A histidine sat partway along a helical stretch of our target, with leucines and a valine around it and charged side chains toward the edges. That was the site, together with a few neighbouring loops. The target was a C2 domain-containing protein from the Mortierellaceae, possibly just one domain of it, and the binder was a nanobody of 114 residues. Every structure and every verdict on binding here came from computation, with no experiment behind it.

The target sequence was: MGEKSLHILARHANSLEDVETAGKNDPLVVVTLDLEDKPSWKKSSVKNNAGTNVEWDEVLVLDNYDHSRHHNLYVDVLDKEKTANAVIGYCTIPLHQVIDAGGQLKAKFDLYNKDGKEKGTISLTLTIVNTSESGDNHDNDGPESKGLSTNDQKHQDHIKSLVLKEHGADAAALLGVAGALFLAGSAMRSKPKKEKN

The starting nanobody was: QVQLVESGGGLVQAGGSLRLSCAASGSISSSDLVGWYRQAPGKQRELVAAILLDDLTAYADSVKGRFTLSRDNAKNTVYLQMNSLKPEDTAVYYCNVRNRNSYWGQGTQVTVSS

Computed backbone of the complex, before any changes:
Amino acid sequence: MGEKSLHILARHANSLEDVETAGKNDPLVVVTLDLEDKPSWKKSSVKNNAGTNVEWDEVLVLDNYDHSRHHNLYVDVLDKEKTANAVIGYCTIPLHQVIDAGGQLKAKFDLYNKDGKEKGTISLTLTIVNTSESGDNHDNDGPESKGLSTNDQKHQDHIKSLVLKEHGADAAALLGVAGALFLAGSAMRSKPKKEKN
Amino acid sequence: QVQLVESGGGLVQAGGSLRLSCAASGSISSSDLVGWYRQAPGKQRELVAAILLDDLTAYADSVKGRFTLSRDNAKNTVYLQMNSLKPEDTAVYYCNVRNRNSYWGQGTQVTVSS
């Protein structure tokens, strides 16, 4: 019993979409169990000028993992920008795979680009850890398997909000999308109600 | 660097239709903000239609129900279908594609005679 954490060793990513007009991607990974709980999001370092193949080898820790509530790991691969990061790719990882693997899964996952098409991969080691345990073993020497990833609708809605944010508040105003919907990142787009004229 | 070339403008009688095309030299994705703007003589450029992510759309009130913005990803082309045209639709029409940069075409003239 006790609290559990999900440890994500973000090993590397390959064949990423190039989202720069000039220069190379500056990739980082963002992970969360809850897309609407921004404080729970964990980020890797930024790898400047890495382009379409990048290595982080960094452990990200998501606290308060609960298998009855948390069914998915949400993974965003972003390009660092001055104002709002651009989306390189994303995937939704069903966590039953980690449980089925005995609590640790070393795997490669397909990514989706902003258009929802498969582009690139991310290699992760996922470990469910009892918080009371010390000396966590967040990786292993075993072979990497092929992981299952999806393009979950809740994650797609989140990506849409990030893409709208990339364009800035003036684009949201143009398209009739309230700034609060930017921050929430969750709802299907609705047009503003037309006021009586 | 993306280059945009509008076509499909011309002279048309009121009530008629035109389909404007915007051909891009680079890829256009659903994550790019695509818009059509117009500028009549002596007036400021105004938004006609915009789309992002295939389902976030905006149309000027004056064109709602008559104009439809669409894209054809296979042809890397964006369209503005203009139906039930009116003399007040007379303007130069500009395509705009926005990602990190904003790209404009040179415009195509639409003239609607009464």
């Amino acid at each position: 019993m006790g609290e559990k954490s999900l440890h994500i060793l973000a090993r590397h990513a390959n064949s990423l979409e190039d989202v720069e007009t000039a220069g190379k991607n500056d990739p980082l990974v963002v992970v969360t169990l809850d897309l609407e709980d921004k404080p729970s999001w964990k980020k890797s370092s930024v790898k400047n000028n890495a382009g379409t193949n990048v290595e982080w080898d960094e452990v990200l820790v998501l606290d308060n993992y609960d298998h009855s509530r948390h069914h998915n790991l949400y993974v965003d691969v972003l390009d660092k920008e001055k104002t709002a990061n651009a989306v390189i790719g994303y995937c939704t990882i069903p966590l039953h795979q980690v449980i089925d693997a005995g609590g640790q899964l070393k795997a490669k996952f397909d990514l989706y680009n902003k258009d929802g098409k498969e582009k690139g991969t991310i290699s992760l080691t996922l470990t469910i850890v009892n918080t009371s345990e010390s000396g966590d073993n967040h990786d292993n020497d075993g072979p990497e398997s092929k992981g299952l990833s999806t393009n979950d609708q809740k994650h797609q809605d989140h990506i849409k909000s990030l893409v709208l944010k990339e364009h800035g508040a003036d684009a949201a105003a143009l398209l009739g999308v309230a700034g609060a919907l930017f921050l929430a990142g969750s709802a299907m787009r609705s047009k503003p109600k037309k006021e009586k004229n | 660097q993306v280059q945009l070339v509008e076509s499909g403008g011309g002279l048309v009688q009121a009530g008629g239709s035109l389909r404007l095309s915007c051909a891009a030299s680079g890829s256009i994705s659903s994550s790019d903000l695509v818009g059509w703007y117009r500028q009549a003589p002596g007036k400021q450029r105004e938004l006609v239609a915009a789309i992002l992510l295939d389902d976030l759309t905006a149309y000027a009130d004056s064109v709602k129900g008559r104009f439809t913005l669409s894209r054809d990803n296979a042809k890397n082309t964006v369209y503005l279908q203009m139906n039930s045209l009116k003399p007040e639709d007379t303007a130069v029409y500009y395509c705009n594609v926005r990602n990190r940069n904003s790209y404009w075409g040179q415009g195509t003239q639409v003239t609607v005679s009464s």

I'll number residues sequentially along each chain, without any antibody numbering scheme. Our histidine was the target's His167, and in the starting model the binder's CDR1 and CDR2 both reached it, while CDR3 lay against acidic residues nearby. A script chose the replacements, and each design was built on the running best and compared with it.

We begin with p.Ala50Ser in CDR2, worth a look because it impaired predicted binding. The binder's alanine had only grazed the target's Leu174 and Leu175. Serine added a hydroxyl beside those greasy side chains, perhaps with no partner to satisfy it, and the design could not be placed on the target with confidence.

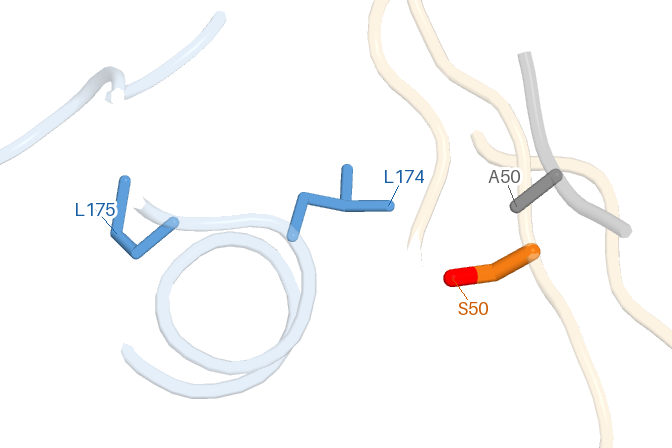
The p.Ala50Ser replacement beside Leu174 and Leu175, with the old side chain in gray, the new one in orange and the target's residues in blue. Here and below, any dashes link polar atoms that lie close in one sampled model; the description keeps to bonds found in a majority of the models.

In CDR1, p.Ser31Met was probably a far worse binder, by the prediction. The serine had nestled against the target's Lys114 and Val163 and made a backbone hydrogen bond with His167. No reliable pose emerged with methionine. My inference was that its longer side chain did not fit where the loop came so close to the target.

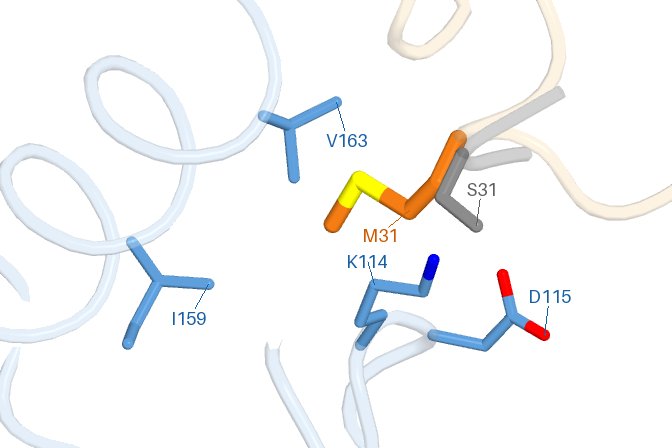
The p.Ser31Met replacement with the target's Lys114, Asp115, Ile159 and Val163.

With p.Arg100Trp, in CDR3, the binder likely ranked below the running best in predicted binding. The arginine had rested against the target's Val19 and formed salt bridges with Glu20, Asp79 and Glu81. Tryptophan brought a rigid, largely nonpolar ring into that acidic patch, which may have suited it poorly, and the binding arrangement became uncertain.

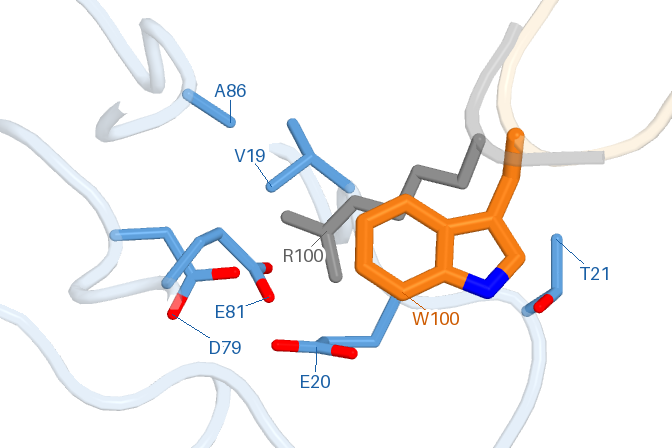
The p.Arg100Trp replacement among the target's Val19, Glu20, Asp79 and Glu81.

Back in CDR1, p.Asp32Glu deserves a look because it severely impaired predicted binding. The aspartate had hardly met the target, just brushing His167, and glutamate kept the charge while adding a single methylene. Yet the model no longer settled on a pose. The contacts did not explain so large an effect.

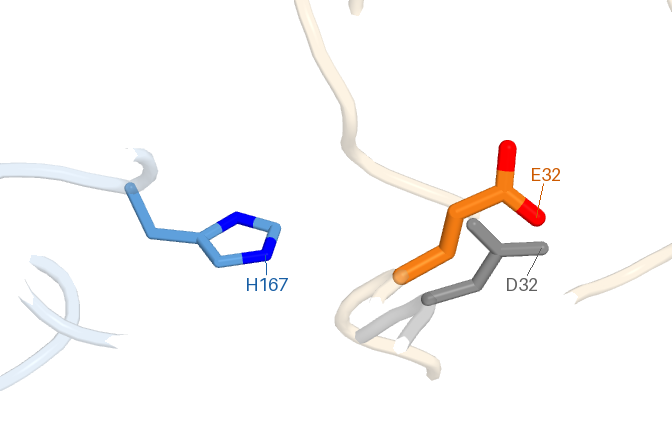
The p.Asp32Glu replacement next to the target's His167.

The prediction for p.Arg98His, in CDR3, read as probably a much worse binder. The binder's arginine had formed a salt bridge with the target's Asp170. Histidine is shorter and mostly uncharged at neutral pH, so it presumably could not keep that pairing, and no dependable complex was found.

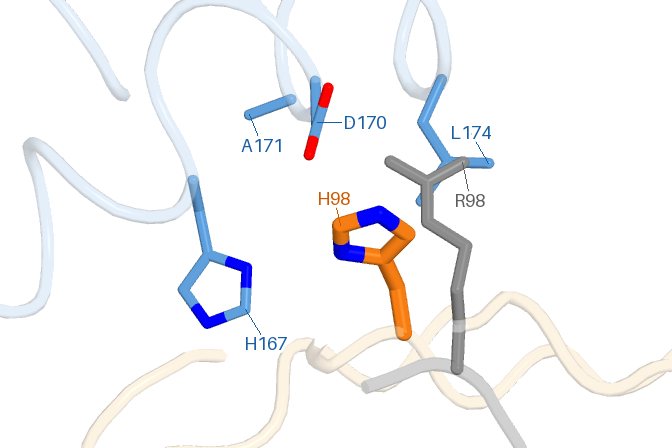
The p.Arg98His replacement with the target's His167, Asp170, Ala171 and Leu174.

With p.Leu33Tyr, in CDR1, the design likely ranked far below the running best as a predicted binder. The leucine had lain against the target's Leu175, one aliphatic side chain on another. Tyrosine left the pose in doubt, perhaps because a long, flat ring with a polar tip was the wrong shape for that spot.

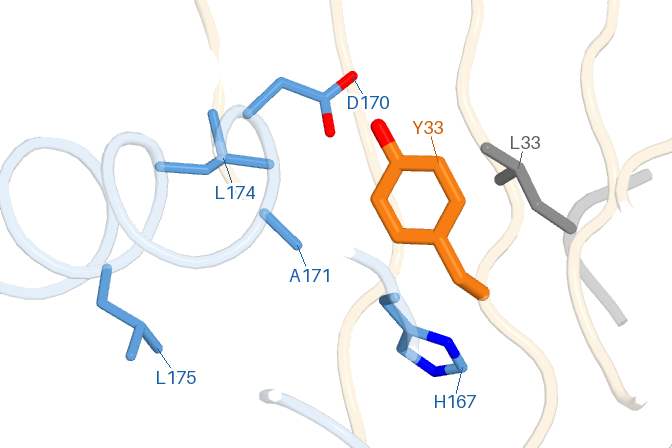
The p.Leu33Tyr replacement near the target's His167, Ala171, Leu174 and Leu175.

Now consider p.Arg98Thr, which sharply weakened predicted binding. Threonine had neither the length nor the charge to stand in for the binder's arginine opposite the target's Asp170, and it gave no trustworthy pose. Taken with histidine, it suggested that this position needed a positive charge on a long arm.

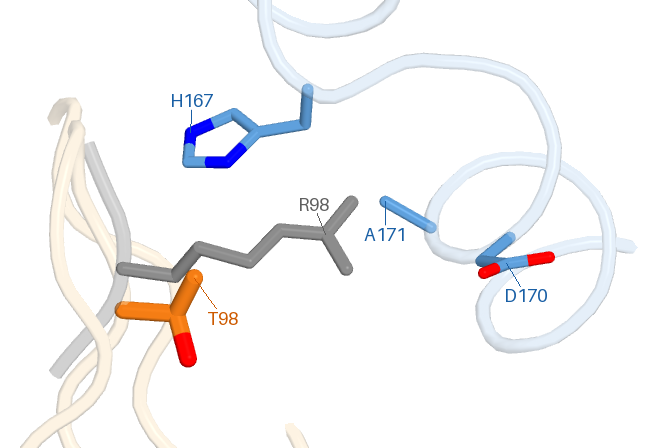
The p.Arg98Thr replacement with the target's His167, Asp170 and Ala171.

For p.Leu33Pro, the computed verdict was probably a far worse binder. Proline shortened the side chain that had reached the target's Leu175, and it also constrains the backbone and removes an amide hydrogen. Either effect might have explained the lack of a convincing pose. Leucine's size and shape seemed to matter, since a larger and a smaller residue had both fared badly.

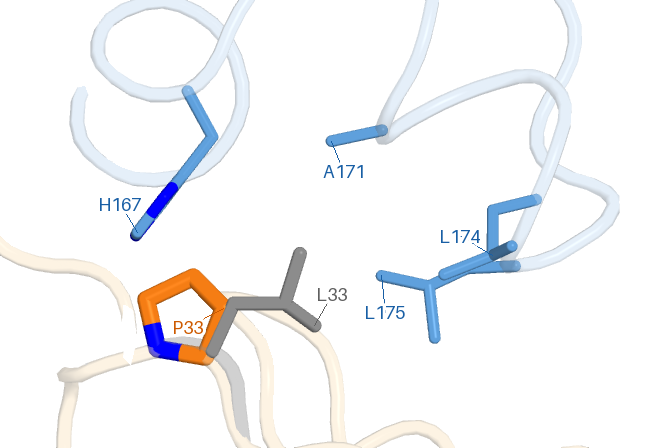
The p.Leu33Pro variant laid onto the earlier design's pose, with the target's His167, Ala171, Leu174 and Leu175.

With p.Leu56Glu, in CDR2, predicted binding likely ranked well below that of the running best. The binder's leucine had covered the target's Leu164 and Val177. Burying a carboxylate against such residues means stripping away its water with little in return, a plausible reason why the model could not place this design.

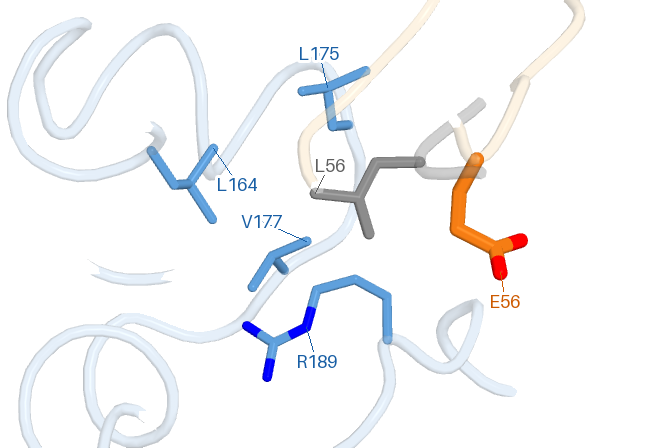
The p.Leu56Glu variant laid onto the earlier design's pose, with the target's Leu164, Leu175, Val177 and Arg189.

Also in CDR2, p.Leu53Tyr merits attention because it improved predicted binding. Like the leucine, the tyrosine lay against the target's Lys160 and Val163, but it added a hydrogen bond to the backbone of Lys114. It seemed to offer both a nonpolar face and a well-placed polar tip.

Elsewhere, the binder's Ser31 gained backbone and side-chain hydrogen bonds with the target's Asp115, while Ser30 lost its backbone bond to that residue. The binder's Leu33 came away from Leu175, and its Arg100 lost the salt bridge with Glu20. This design became the running best, and Tyr53 was carried forward.

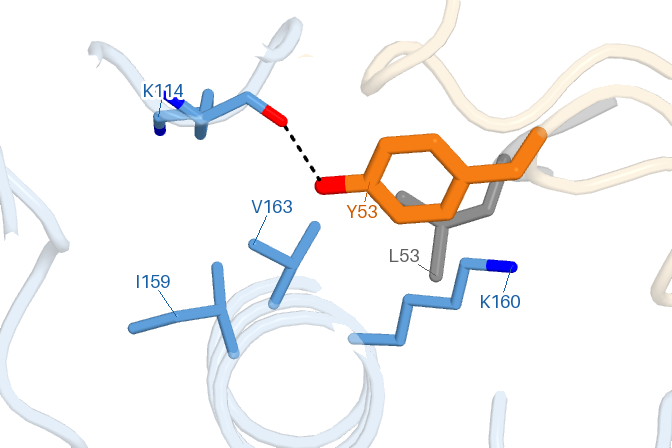
The p.Leu53Tyr replacement with the target's Lys114, Ile159, Lys160 and Val163.

At the same position, p.Tyr53Arg was computed to be, in all probability, a much worse binder. It removed the ring that had lain on the target's Lys160 and Val163 and the hydroxyl that had reached Lys114, and no firm pose remained. Arginine can donate hydrogen bonds too, but its positive charge was probably unwelcome near those lysines.

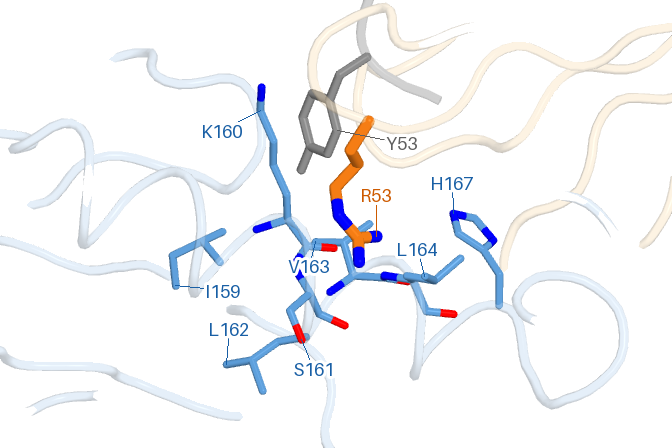
The p.Tyr53Arg variant laid onto the earlier design's pose, with target residues including Lys160, Val163, Leu164 and His167.

With p.Leu56Tyr, the binder likely ranked above the running best in predicted binding. In the running best, Leu56 had been resting on the target's Phe182. With tyrosine the pose shifted, and the ring spread across Lys160, Leu164, Leu175 and Val177. A broad, uncharged side chain apparently suited this mostly hydrophobic surface, which also fitted the result with glutamate.

The binder's Leu33 regained its contact with Leu175. Its Asp55 now pressed against the target's Lys160, though it also came close to the like charge of Asp157. The new running best carried both Tyr53 and Tyr56.

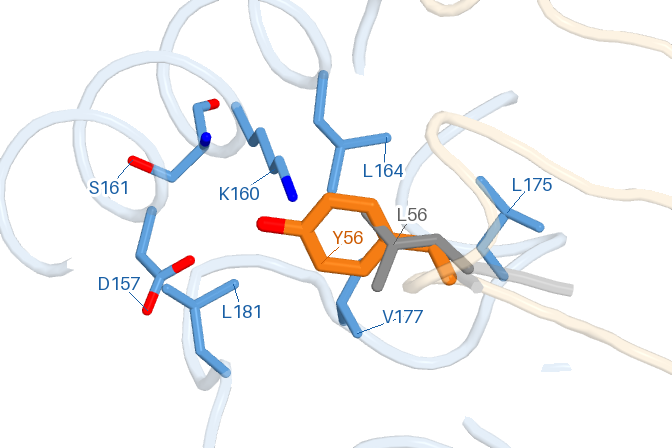
The p.Leu56Tyr replacement with target residues including Lys160, Leu164, Leu175 and Val177.

On that background p.Tyr53Arg came up again, and it greatly impaired predicted binding. The binder's Tyr53 had still been bonded to the backbone of the target's Lys114 and seated on Lys160 and Val163. With arginine the placement was once more unreliable, so having Tyr56 nearby did not compensate.

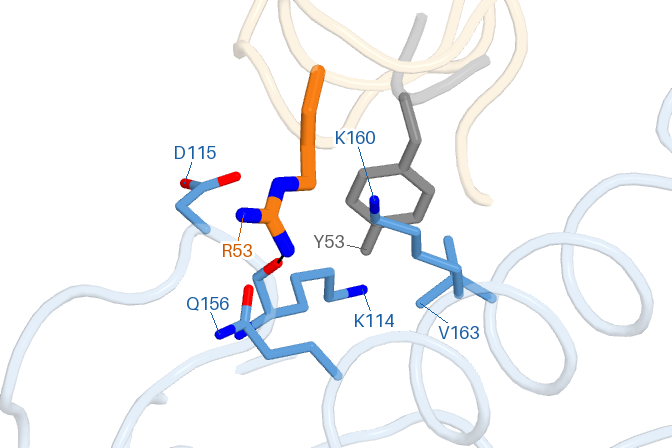
The p.Tyr53Arg replacement with the target's Lys114, Asp115, Lys160 and Val163.

The prediction marked p.Ser30Asn, in CDR1, as probably a neutral change. The serine had hydrogen-bonded to the target's Asp115, whereas asparagine merely skimmed it. That bond seemed dispensable, perhaps because the binder's Ser31 had also been holding Asp115. The running best kept its serine.

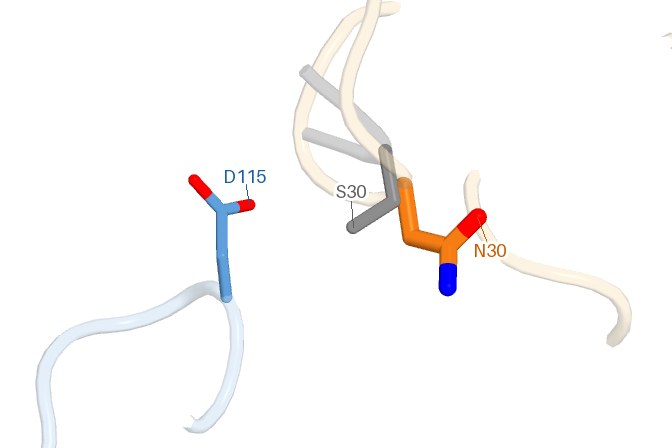
The p.Ser30Asn replacement beside the target's Asp115.

With p.Arg100Gln, the design likely ranked alongside the running best as a predicted binder. By then the arginine had left its original salt bridges, and was bonded to the backbone of the target's Val19 and leaning on Thr21. Glutamine made only faint contact with those residues, in a shifted pose. The charge thus seemed unnecessary here. The earlier tryptophan might have suffered from its bulk, or from displacing salt bridges that still existed then. Arg100 stayed.

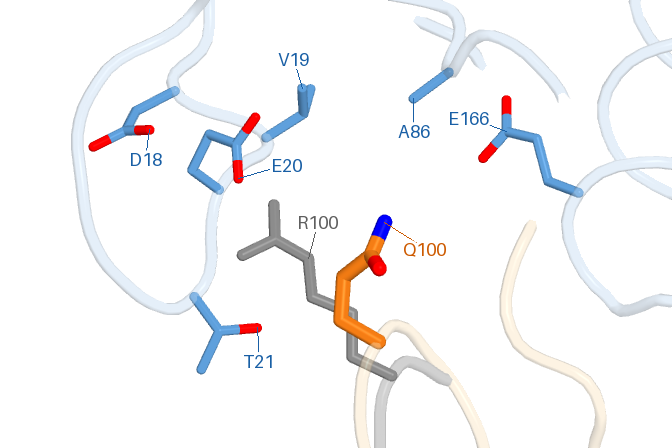
The p.Arg100Gln replacement with target residues including Val19, Glu20 and Thr21.

Then take p.Arg98Gly, which did heavy damage to predicted binding. In the running best, the binder's Arg98 had paired with the target's Asp170 and also hydrogen-bonded to the backbone of His167. Glycine left no side chain for either job and may have loosened the loop as well. As with histidine and threonine, no credible pose was found.

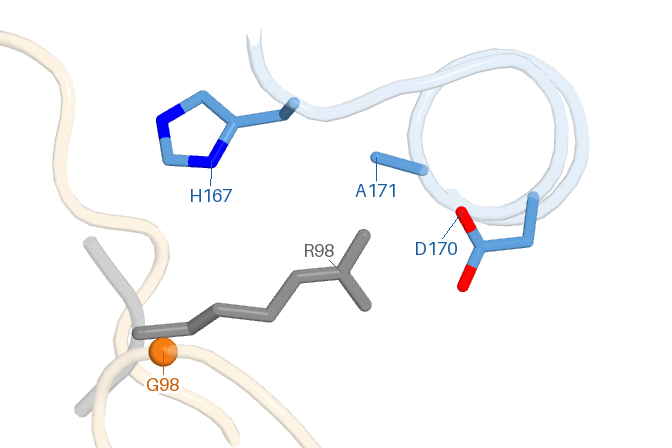
The p.Arg98Gly variant laid onto the earlier design's pose, with the target's His167, Asp170 and Ala171.

In CDR2, p.Asp55Thr was probably a better binder, according to the prediction. The aspartate had formed a salt bridge with the target's Lys160, but at the price of sitting near Asp157. Threonine kept a hydrogen bond to Lys160 without that like-charge encounter, so relief from repulsion may have outweighed the lost salt bridge. The pose also shifted, and the binder's Arg100 let go of Thr21, so the cause was not certain. Thr55 joined the running best.

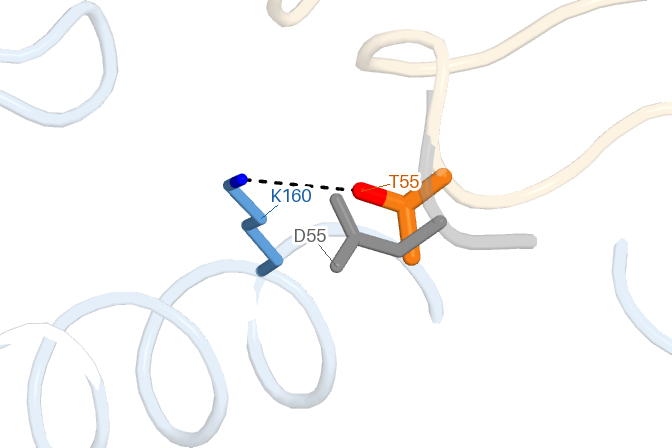
The p.Asp55Thr replacement beside the target's Lys160.

That design was the best overall. It carried p.Leu53Tyr, p.Asp55Thr and p.Leu56Tyr, all in CDR2, and its predicted binding ranked far above the start, although the modelled interface was only moderately confident.

Its sequence was: QVQLVESGGGLVQAGGSLRLSCAASGSISSSDLVGWYRQAPGKQRELVAAILYDTYTAYADSVKGRFTLSRDNAKNTVYLQMNSLKPEDTAVYYCNVRNRNSYWGQGTQVTVSS

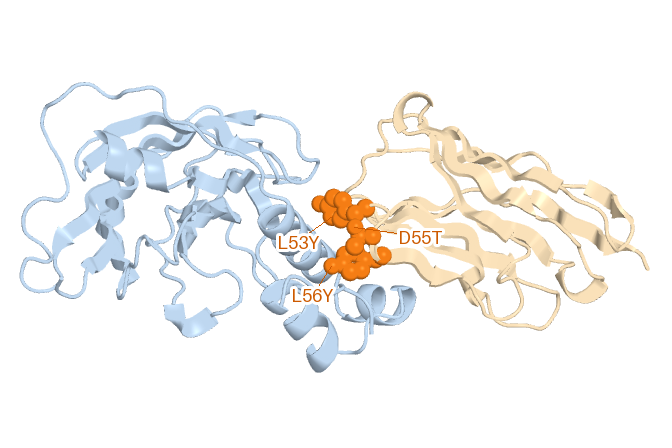
The whole final complex, with the target in pale blue, the binder in pale orange and the side chains that differ from the start as orange spheres.

So what did this target want from a binder? The predictions favored broad, uncharged cover for its helical face. The binder's Tyr56 lay over Lys160, Leu164, Leu175 and Val177, while Tyr53 sat on Lys160 and Val163 and bonded to the backbone of Lys114. Between them, position 55 did better with a small neutral partner for Lys160 than with an acid. Leucine at 33 fitted against His167, Ala171 and Leu175. The binder's Leu47, Leu52 and Ala58 completed the hydrophobic contact, though they were never varied.

Around that core, the predictions favored arginine at 98, reaching the target's Asp170 and the backbone of His167, and a small serine at 31, close to Asp115 and His167. Positions 30 and 100 accepted a polar amide in the later designs, without gain. The choices to avoid, on these predictions, were positive charge at 53, negative charge at 56, bulk at 31 or 100, tyrosine or proline at 33, and giving up Arg98. Even modest changes to Asp32 and Ala50 were disfavored, lightly though those residues met the target.